# Minibinder substitutions against a Deinococcus DUF7079 domain-containing protein

Target, a DUF7079 domain-containing protein from Deinococcus: MALVLPPPELARRRPVWAALSALFLDSELGEADYLHIARVLHGSGYAPDEWRIILRTEVAPVVGGNLWSVAGEWAGFDGVWLETRVLGRAPRATLEGRWALRRIAPDLDRLEQVYREEHARS

Starting minibinder: MQRFKTKQSIIDVDFNDDDTVTVSITKNGKLYTVIVELDAEEPTQLPDSPNQEFKVKKADDGTYDLEIYHRMDPEAPWMHAVLKITR

In silico complex, binder last:
């Protein structure tokens, strides 16, 4: 069963998928990267509970496997591929995605902190 | 020998005497090695890793580009990153 989103919701979700996917790249994120992701999340209008569910059930299952590649994606996942793969699944947590989230937990903690700080300033 | 670190891996690059480059990747205690011919027309596949390929090209400024190609699955587009290396 596929994820079905009306066109306005798809347009809203697409930048969120790309931003969250960066947590799974084979490159270290810097402060500017976390700030960019946080700004995309705030601009999306999704509440923290919502984008955490999107991360866990839509993004991590699709891109989490990159952490096990010998030298994986570094600069970004192909946007058309990412969207196609996310839309081709019903949203659900997977074991591979949960392992991936565990591996990037310190990065996610940093994103959460930056996200809260960016919200506080606005 | 030139050493690069990614988030998950250590990449060591050594120029050989025969116009090849040895690329060694250490990840999770495992060592992967591939020998890449300079300016080869075809990418060199990492042994037993069909979604991982390499090229080394000489740049106009006398340096070299190590191109590291990866795809998420056989139907995904190849993506690549470039490491600047010197002889």
């Amino acid at each position: 069963m596929a994820l079905v989103l009306p066109p306005p919701e798809l347009a809203r979700r697409r930048p969120v998928w790309a931003a969250l996917s960066a947590l799974f790249l084979d490159s270290e994120l810097g402060e500017a990267d976390y700030l960019h992701i946080a700004r995309v999340l705030h601009g999306s209008g999704y509440a923290p509970d919502e984008w955490r569910i999107i991360l866990r059930t839509e993004v991590a299952p699709v891109v989490g496997g990159n952490l096990w590649s010998v030298a994986g994606e570094w600069a970004g996942f192909d946007g058309v591929w990412l969207e196609t793969r996310v839309l081709g699944r019903a949203p659900r947590a997977t074991l591979e995605g949960r392992w991936a989230l565990r591996r990037i937990a310190p990065d996610l903690d940093r994103l959460e902190q930056v996200y809260r700080e960016e919200h506080a300033r606005s | 020998m030139q050493r690069f670190k990614t988030k998950q891996s250590i990449i060591d690059v050594d120029f050989n005497d025969d116009d090849t480059v040895t690329v060694s990747i250490t990840k999770n205690g495992k060592l992967y090695t591939v020998i890449v011919e300079l300016d080869a027309e075809e990418p060199t596949q990492l042994p037993d890793s069909p979604n991982q390929e390499f090229k080394v090209k000489k740049a106009d400024d006398g340096t070299y580009d190590l191109e590291i190609y990866h795809r998420m699955d056989p139907e995904a587009p190849w993506m690549h990153a470039v490491l600047k290396i010197t002889r």

All structures and effects on binding described here came from computation, and none was measured in an experiment.

## The strands facing the target's Val70 and Trp74

The first mutant, K27N/Q52I, left predicted binding essentially unchanged and was not kept. The binder's Lys27, on strand 3, had hydrogen-bonded to the backbone of the target's Leu67 and Ser69, whereas the shorter Asn only rested against the target's Val70. On strand 5, Ile52 gave up the bond from Gln to the target's Ala71 backbone but lay against both Ala71 and Val70. That nonpolar contact, along with new bonds from the binder's Gln8 to the target backbone, may have offset what was lost.

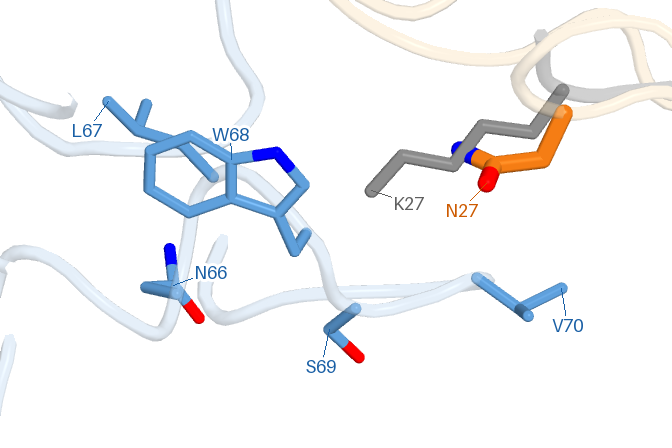
K27N beside the target's Asn66 to Val70, with the old side chain in gray, the new one in orange and target residues in blue. Each close-up shows one of several predicted models, with close polar atoms joined by dashes; some don't hold up in repeat predictions, and the text doesn't count them.

I11A/E75K brought a predicted loss. The binder's Ile11, on strand 2, had leaned on the target's Trp74, and Ala no longer held that contact. Glu75, in a binder loop, had formed a salt bridge with the target's Arg85, which a positively charged Lys could not do. Either change could have been responsible.

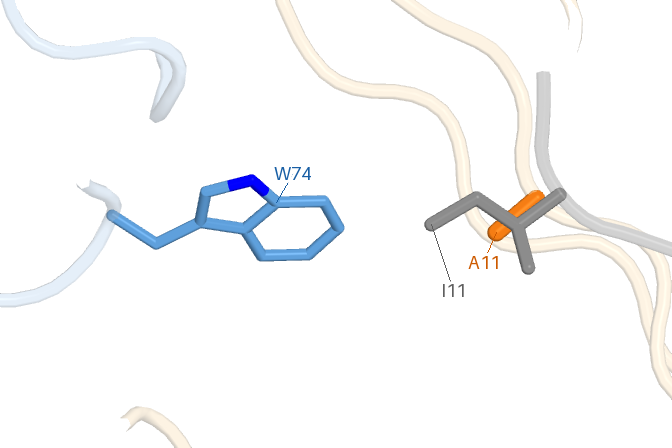
I11A and the target's Trp74.

A predicted loss also followed K27A/H70N. Ala27 had no side-chain donor for the target backbone and only grazed Val70. The binder's His70, on strand 6, had hydrogen-bonded to the target's Ser69 and Glu73 and fitted against Gly72, while Asn merely brushed that loop. Both positions had loosened their hold on the same stretch of target, so their effects could not be separated.

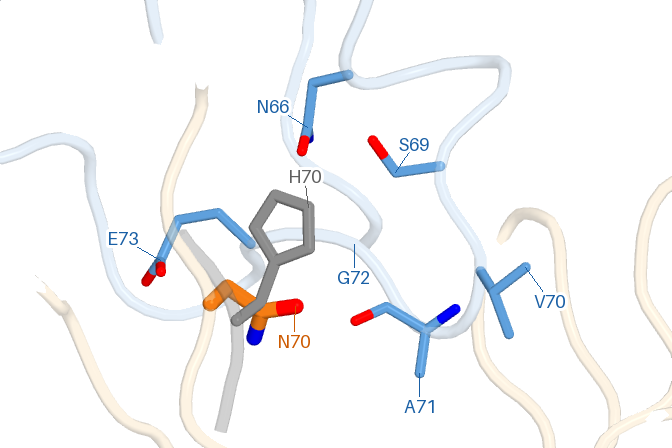
H70N with the target's Asn66 and Ser69 to Glu73.

L83Y, on strand 7, scored as a predicted loss. Tyr still touched the target's Trp74, as Leu had, but the binder's Ile11 lost its own contact with that ring. Backbone hydrogen bonding between the binder's Lys7 and the target's Asp26 was also weakened, and the binder's Ser9 switched from the target's Val70 backbone to Asp26. The larger side chain seemed to disturb its neighbours.

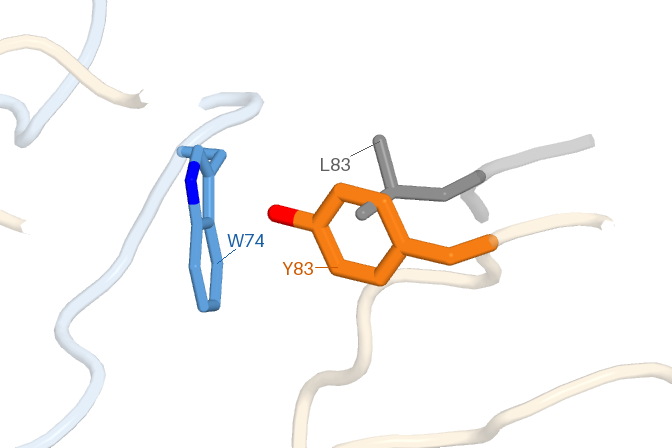
L83Y next to the target's Trp74.

With L83F, the result was again a predicted loss. Phe made no lasting contact with the target, the binder's Ile11 again left Trp74, and Ser9 made the same switch. Since both aromatic residues did this, the likely problem was the bulk and shape of a ring where Leu had fitted, more than the hydroxyl of Tyr.

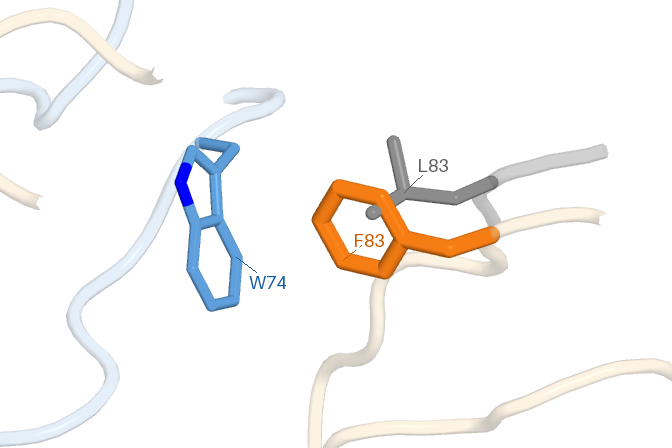
L83F next to the target's Trp74.

## The binder's His70 and the loop that follows it

M72L gave a predicted loss. The binder's Met72 had reached from its loop to the target's Val63, Asn66, Glu73, Phe77 and Trp81. Leu missed Glu73 and Phe77, and the binder's Pro77 and Met79 came away from the target's Asp78. Both residues are hydrophobic, so the longer, unbranched chain of Met probably suited the shape of this site better.

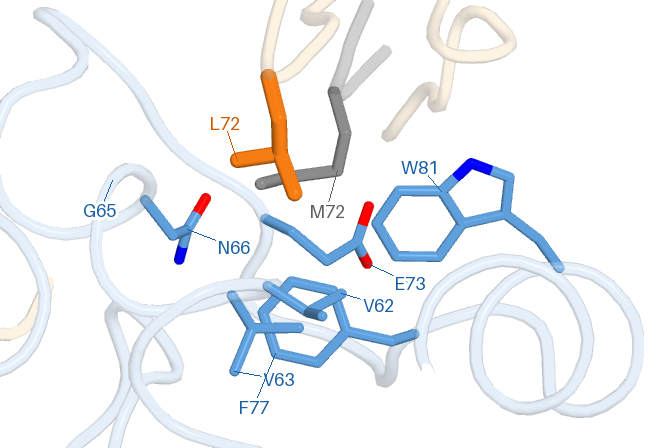
M72L among the target's Val62, Val63, Gly65, Asn66, Glu73, Phe77 and Trp81.

The predicted loss for Y32V/H70N was large. The binder's Tyr32, on strand 4, had covered part of the target's Val70, and His70 had bonded to the target's Ser69 and Glu73. The mutant could not be placed reliably on the target, so its contacts were unknown. Shrinking both side chains may have left that target loop poorly supported, though neither substitution was tested alone.

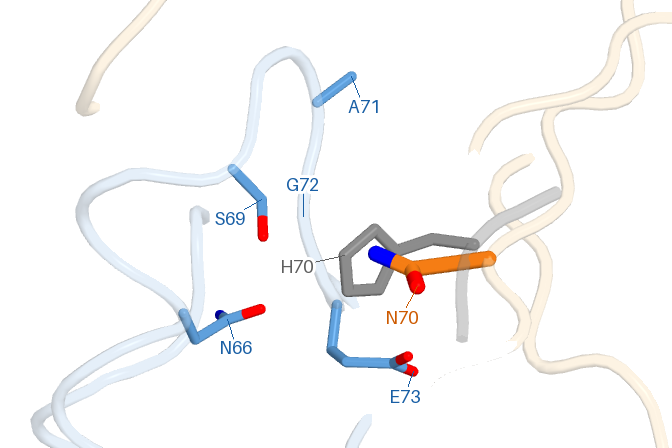
H70N, overlaid on the earlier design's pose, with the target's Asn66, Ser69, Ala71, Gly72 and Glu73.

P77L on its own caused a large predicted loss. The binder's Pro77 had sat against the target's Asp78 and Trp81, and with Leu the model found no convincing arrangement of the complex. Proline restricts the backbone and offers a compact ring to an aromatic face, so the substitution may have cost both loop shape and fit.

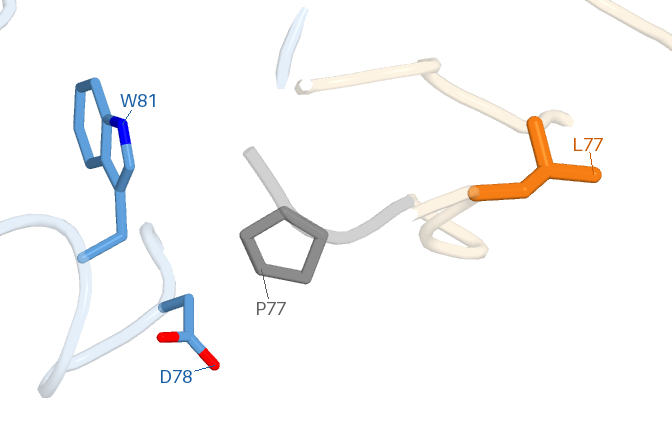
P77L, overlaid on the earlier design's pose, with the target's Asp78 and Trp81.

## Along the target's Leu67 to Trp81 stretch

K27I registered a predicted loss. Ile touched the target's Trp68 but gave up the bonds from Lys to the Leu67 and Ser69 backbone, as well as the contact with Val70. The binder's Ser9 also lost its bond to Val70. The earlier Asn mutant had shed the same Lys bonds at no net cost, although it kept the Val70 contact and carried Q52I too. Those bonds alone therefore did not seem to explain the result.

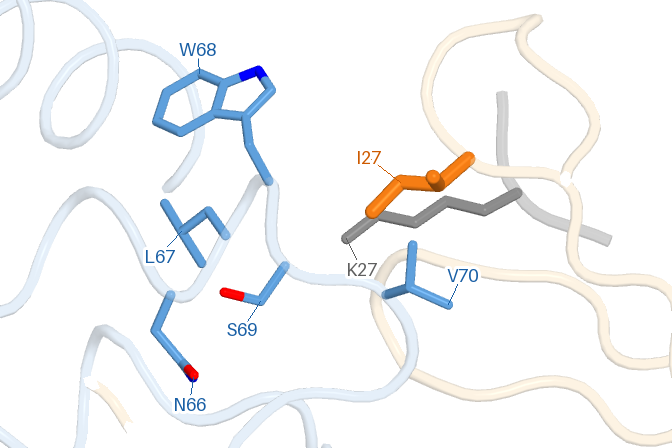
K27I beside the target's Asn66 to Val70.

Q52V/D73N produced a large predicted loss, with no dependable model of the complex. The binder's Gln52 had bonded to the target's Ala71 backbone, while its loop residue Asp73 had a hydrogen bond to the target's Trp81 and a salt bridge to Arg85. Val cannot make the Ala71 bond, and neutral Asn cannot form a salt bridge. Because Ile had been tolerated at position 52 in another pair, the lost charge was the likelier cause, but this remained an inference.

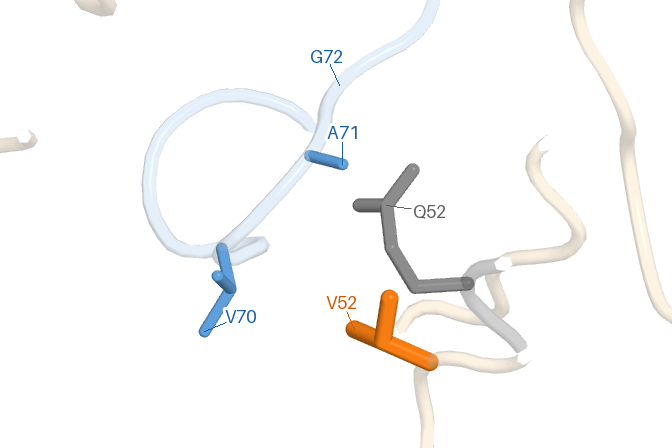
Q52V with the target's Val70, Ala71 and Gly72.

For I11M/L46I, too, the predicted loss was large. The binder's Ile11 had met the target's Trp74, and its loop residue Leu46 had met Val70. Both replacements were hydrophobic and similar in size to the originals, yet the binder's placement became uncertain. Altered branching may have mattered, but there were no reliable contacts to explain so large an effect.

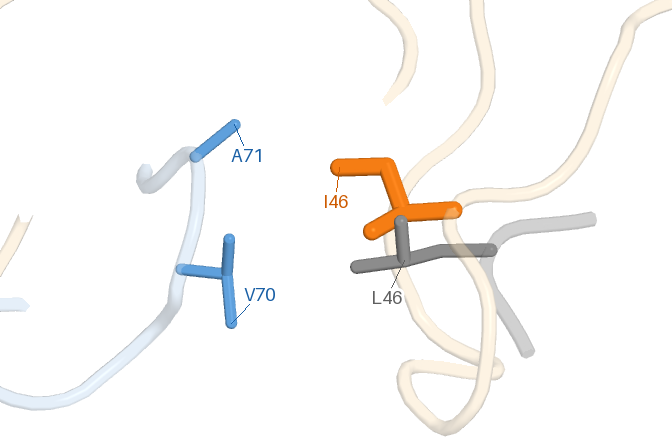
L46I with the target's Val70 and Ala71.

A76R led to a large predicted loss. The binder's Ala76, in the loop with Asp73 and Glu75, had lain against the target's Trp81. No trustworthy structure emerged for the mutant. Arg may have been too big for the space, and it would also have put a positive charge in a loop that faced the target's Arg85.

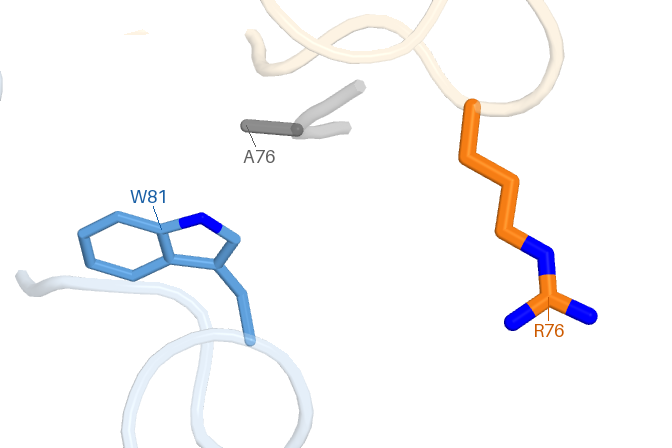
A76R, overlaid on the earlier design's pose, with the target's Trp81.

A81K yielded a predicted gain and replaced the starting sequence as the best design so far. The binder's Ala81, on strand 7, had touched only the target's Trp74, whereas Lys kept that contact and extended to Ala75. No salt bridge appeared, so the benefit plausibly came from the hydrocarbon part of Lys lying along the target surface.

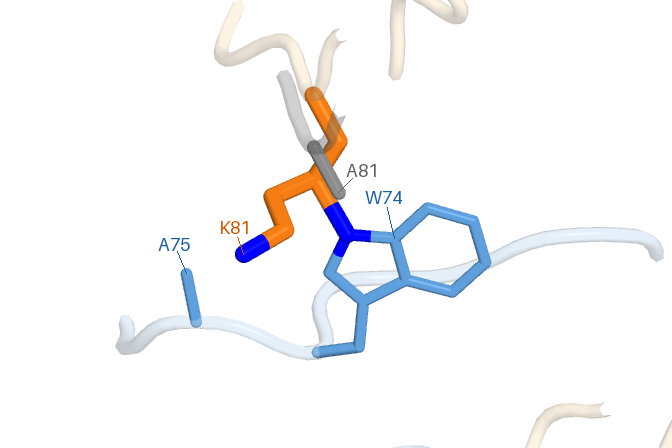
A81K with the target's Trp74 and Ala75.

## The loops facing the target's Asp26 and Arg103

Q8Y, added to the Lys81 design, gave a predicted gain and was carried forward. The binder's Gln8 had hydrogen-bonded to the target's Arg103 through its side chain. Tyr dropped that bond but lay against both Arg103 and the target's Leu67, with the backbone bond to Asp26 intact. A broad ring between a leucine and an arginine was apparently worth more than the polar contact it replaced.

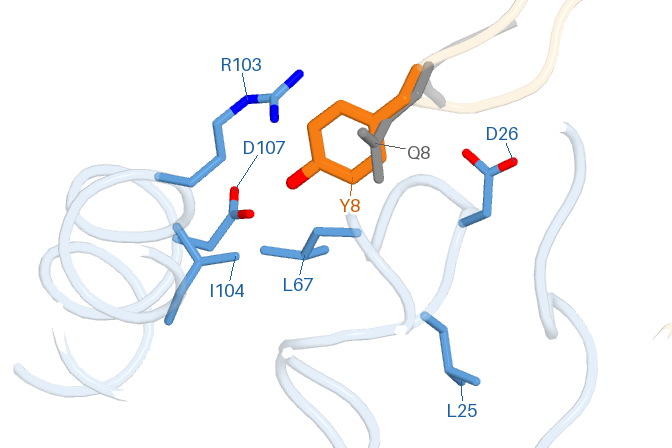
Q8Y among the target's Leu25, Asp26, Leu67, Arg103, Ile104 and Asp107.

The next mutant, T6S/N28D, showed a predicted gain and became the best design so far. The binder's Ser6 kept the hydrogen bond to the target's Asp26 and the contact with Trp74 that Thr had made, and it also sat closely against Asp26. At binder position 28, Asp turned a hydrogen bond with the target's Arg103 into a salt bridge. The binder's Lys27 now lay close to Arg103, a like charge that Asp28 may have helped to balance. This mutant alone could not apportion the credit.

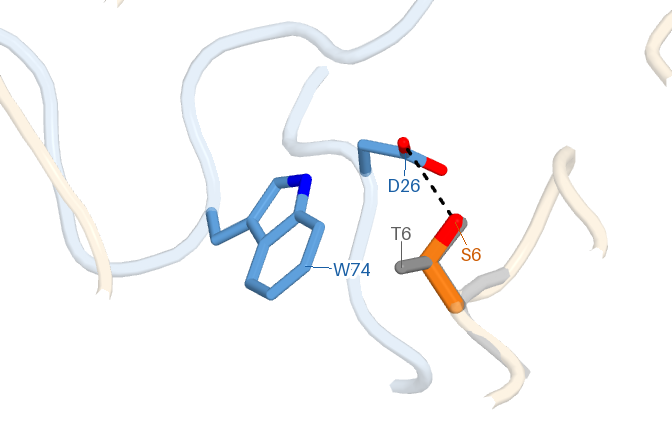
T6S with the target's Asp26 and Trp74.

D28N, which restored the original residue while retaining Ser6, incurred a large predicted loss. The salt bridge with the target's Arg103 reverted to a hydrogen bond. The binder's Lys27 shifted toward the target's Asp26 and Asn66, its Ser9 left the Val70 backbone, and its Met72 lost touch with Val63. This isolated the value of Asp28 and suggested that its charge, more than Ser6, had driven the preceding gain. Asp28 was retained.

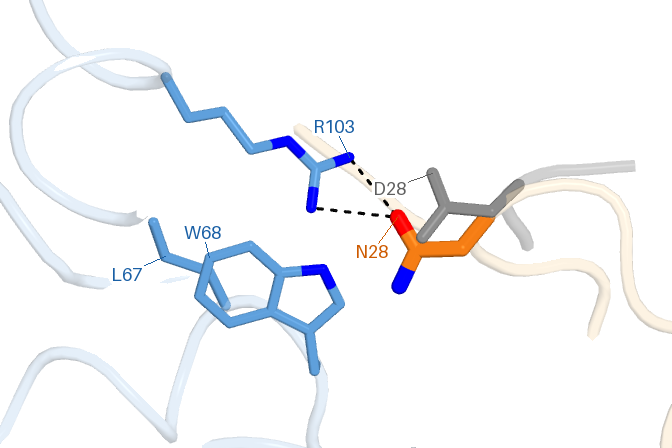
D28N with the target's Leu67, Trp68 and Arg103.

K7R/I25V came out as a predicted loss. The binder's Arg7 preserved the backbone bonds to the target's Asp26 and the salt bridge to Asp107, and it added a bridge to Glu28. Val25, on strand 3, still touched the target's Val70, as Ile had. The contacts did not account for the outcome, although the smaller Val may have filled its space less well.

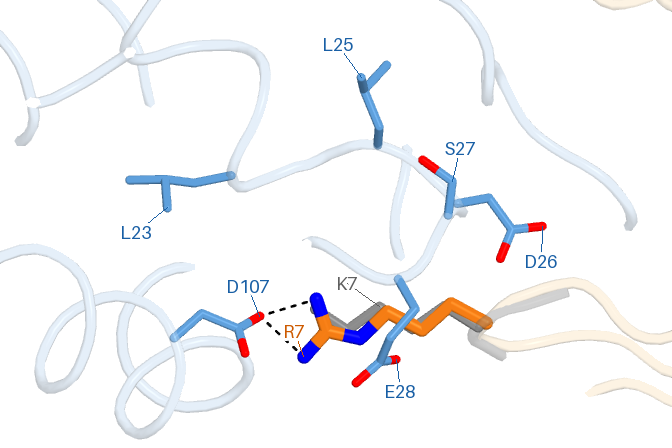
K7R with the target's Leu23, Leu25, Asp26, Ser27, Glu28 and Asp107.

## Beside the target's Val70 and Glu73

L46W resulted in a predicted loss. Trp met the target's Val70 just as Leu had and found no additional partner. Elsewhere, the binder's Met72 parted from the target's Val63, and its Pro77 from Trp81. The bulky ring may have changed how the binder was seated.

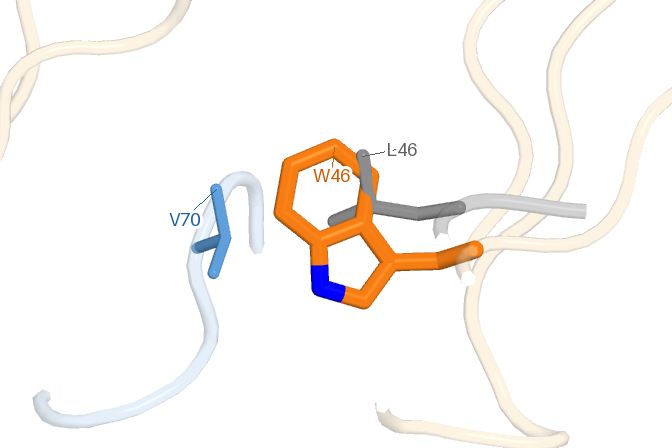
L46W and the target's Val70.

R71N carried a large predicted loss. The binder's Arg71, at the start of a loop, had only skimmed the target's Glu73, and Asn had no persistent target contact. Next door, however, the binder's His70 lost its bond to the target's Ser69 and its contact with Gly72. Arg71 may have held His70 and the loop in place, or contributed a longer-range attraction to the acidic Glu73.

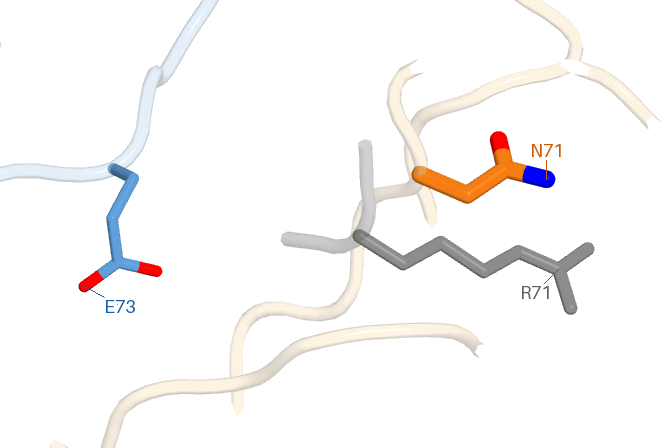
R71N and the target's Glu73.

## The whole interface

The best design overall carried T6S/Q8Y/N28D/A81K. It showed a large predicted gain over the starting minibinder, and its interface was modelled with confidence.

Final sequence: MQRFKSKYSIIDVDFNDDDTVTVSITKDGKLYTVIVELDAEEPTQLPDSPNQEFKVKKADDGTYDLEIYHRMDPEAPWMHKVLKITR

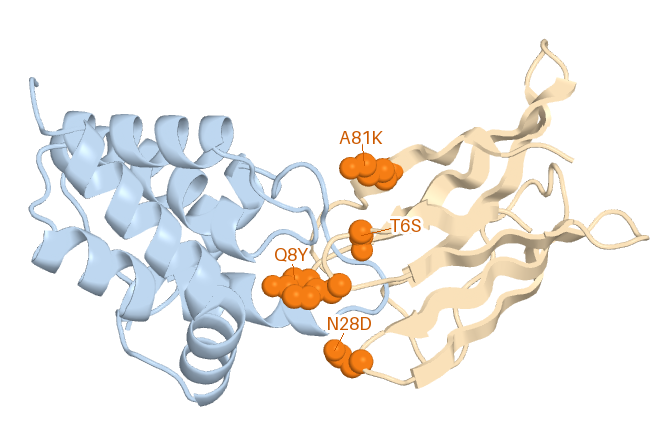
The final complex, with the target in pale blue, the binder in pale orange and side chains that differ from the start as orange spheres.

Around the target's Asp26 and Arg103, the predictions favored an acidic residue at binder position 28 to pair with Arg103, and Tyr at position 8 to span Arg103 and Leu67. The binder's Ser6 and the backbone of Lys7 and Tyr8 hydrogen-bonded to Asp26, while Lys7 paired with the target's Asp107.

The target's Val70 and Trp74 were the main nonpolar anchors. The binder met Val70 with Ile25, Tyr32 and Leu46, and Trp74 with Ile11, Ile68, Lys81 and Leu83. The predictions preferred long, flexible Lys to Ala at position 81, and Leu to aromatic rings at positions 46 and 83. The binder's Ser9, Lys27, Gln52 and His70 supplied hydrogen bonds along the same target loop, with Arg71 apparently supporting His70.

At the target's Trp81 and Arg85, the favored binder loop had flexible Met72, small Ala76 and rigid Pro77, with acidic Asp73 and Glu75 facing the arginine. The predictions argued against enlarging Ala76, replacing Pro77 or Arg71, and neutralizing Asp28. With less certainty, because these changes came only in pairs, they also argued against removing the loop's negative charges or swapping His70 for Asn.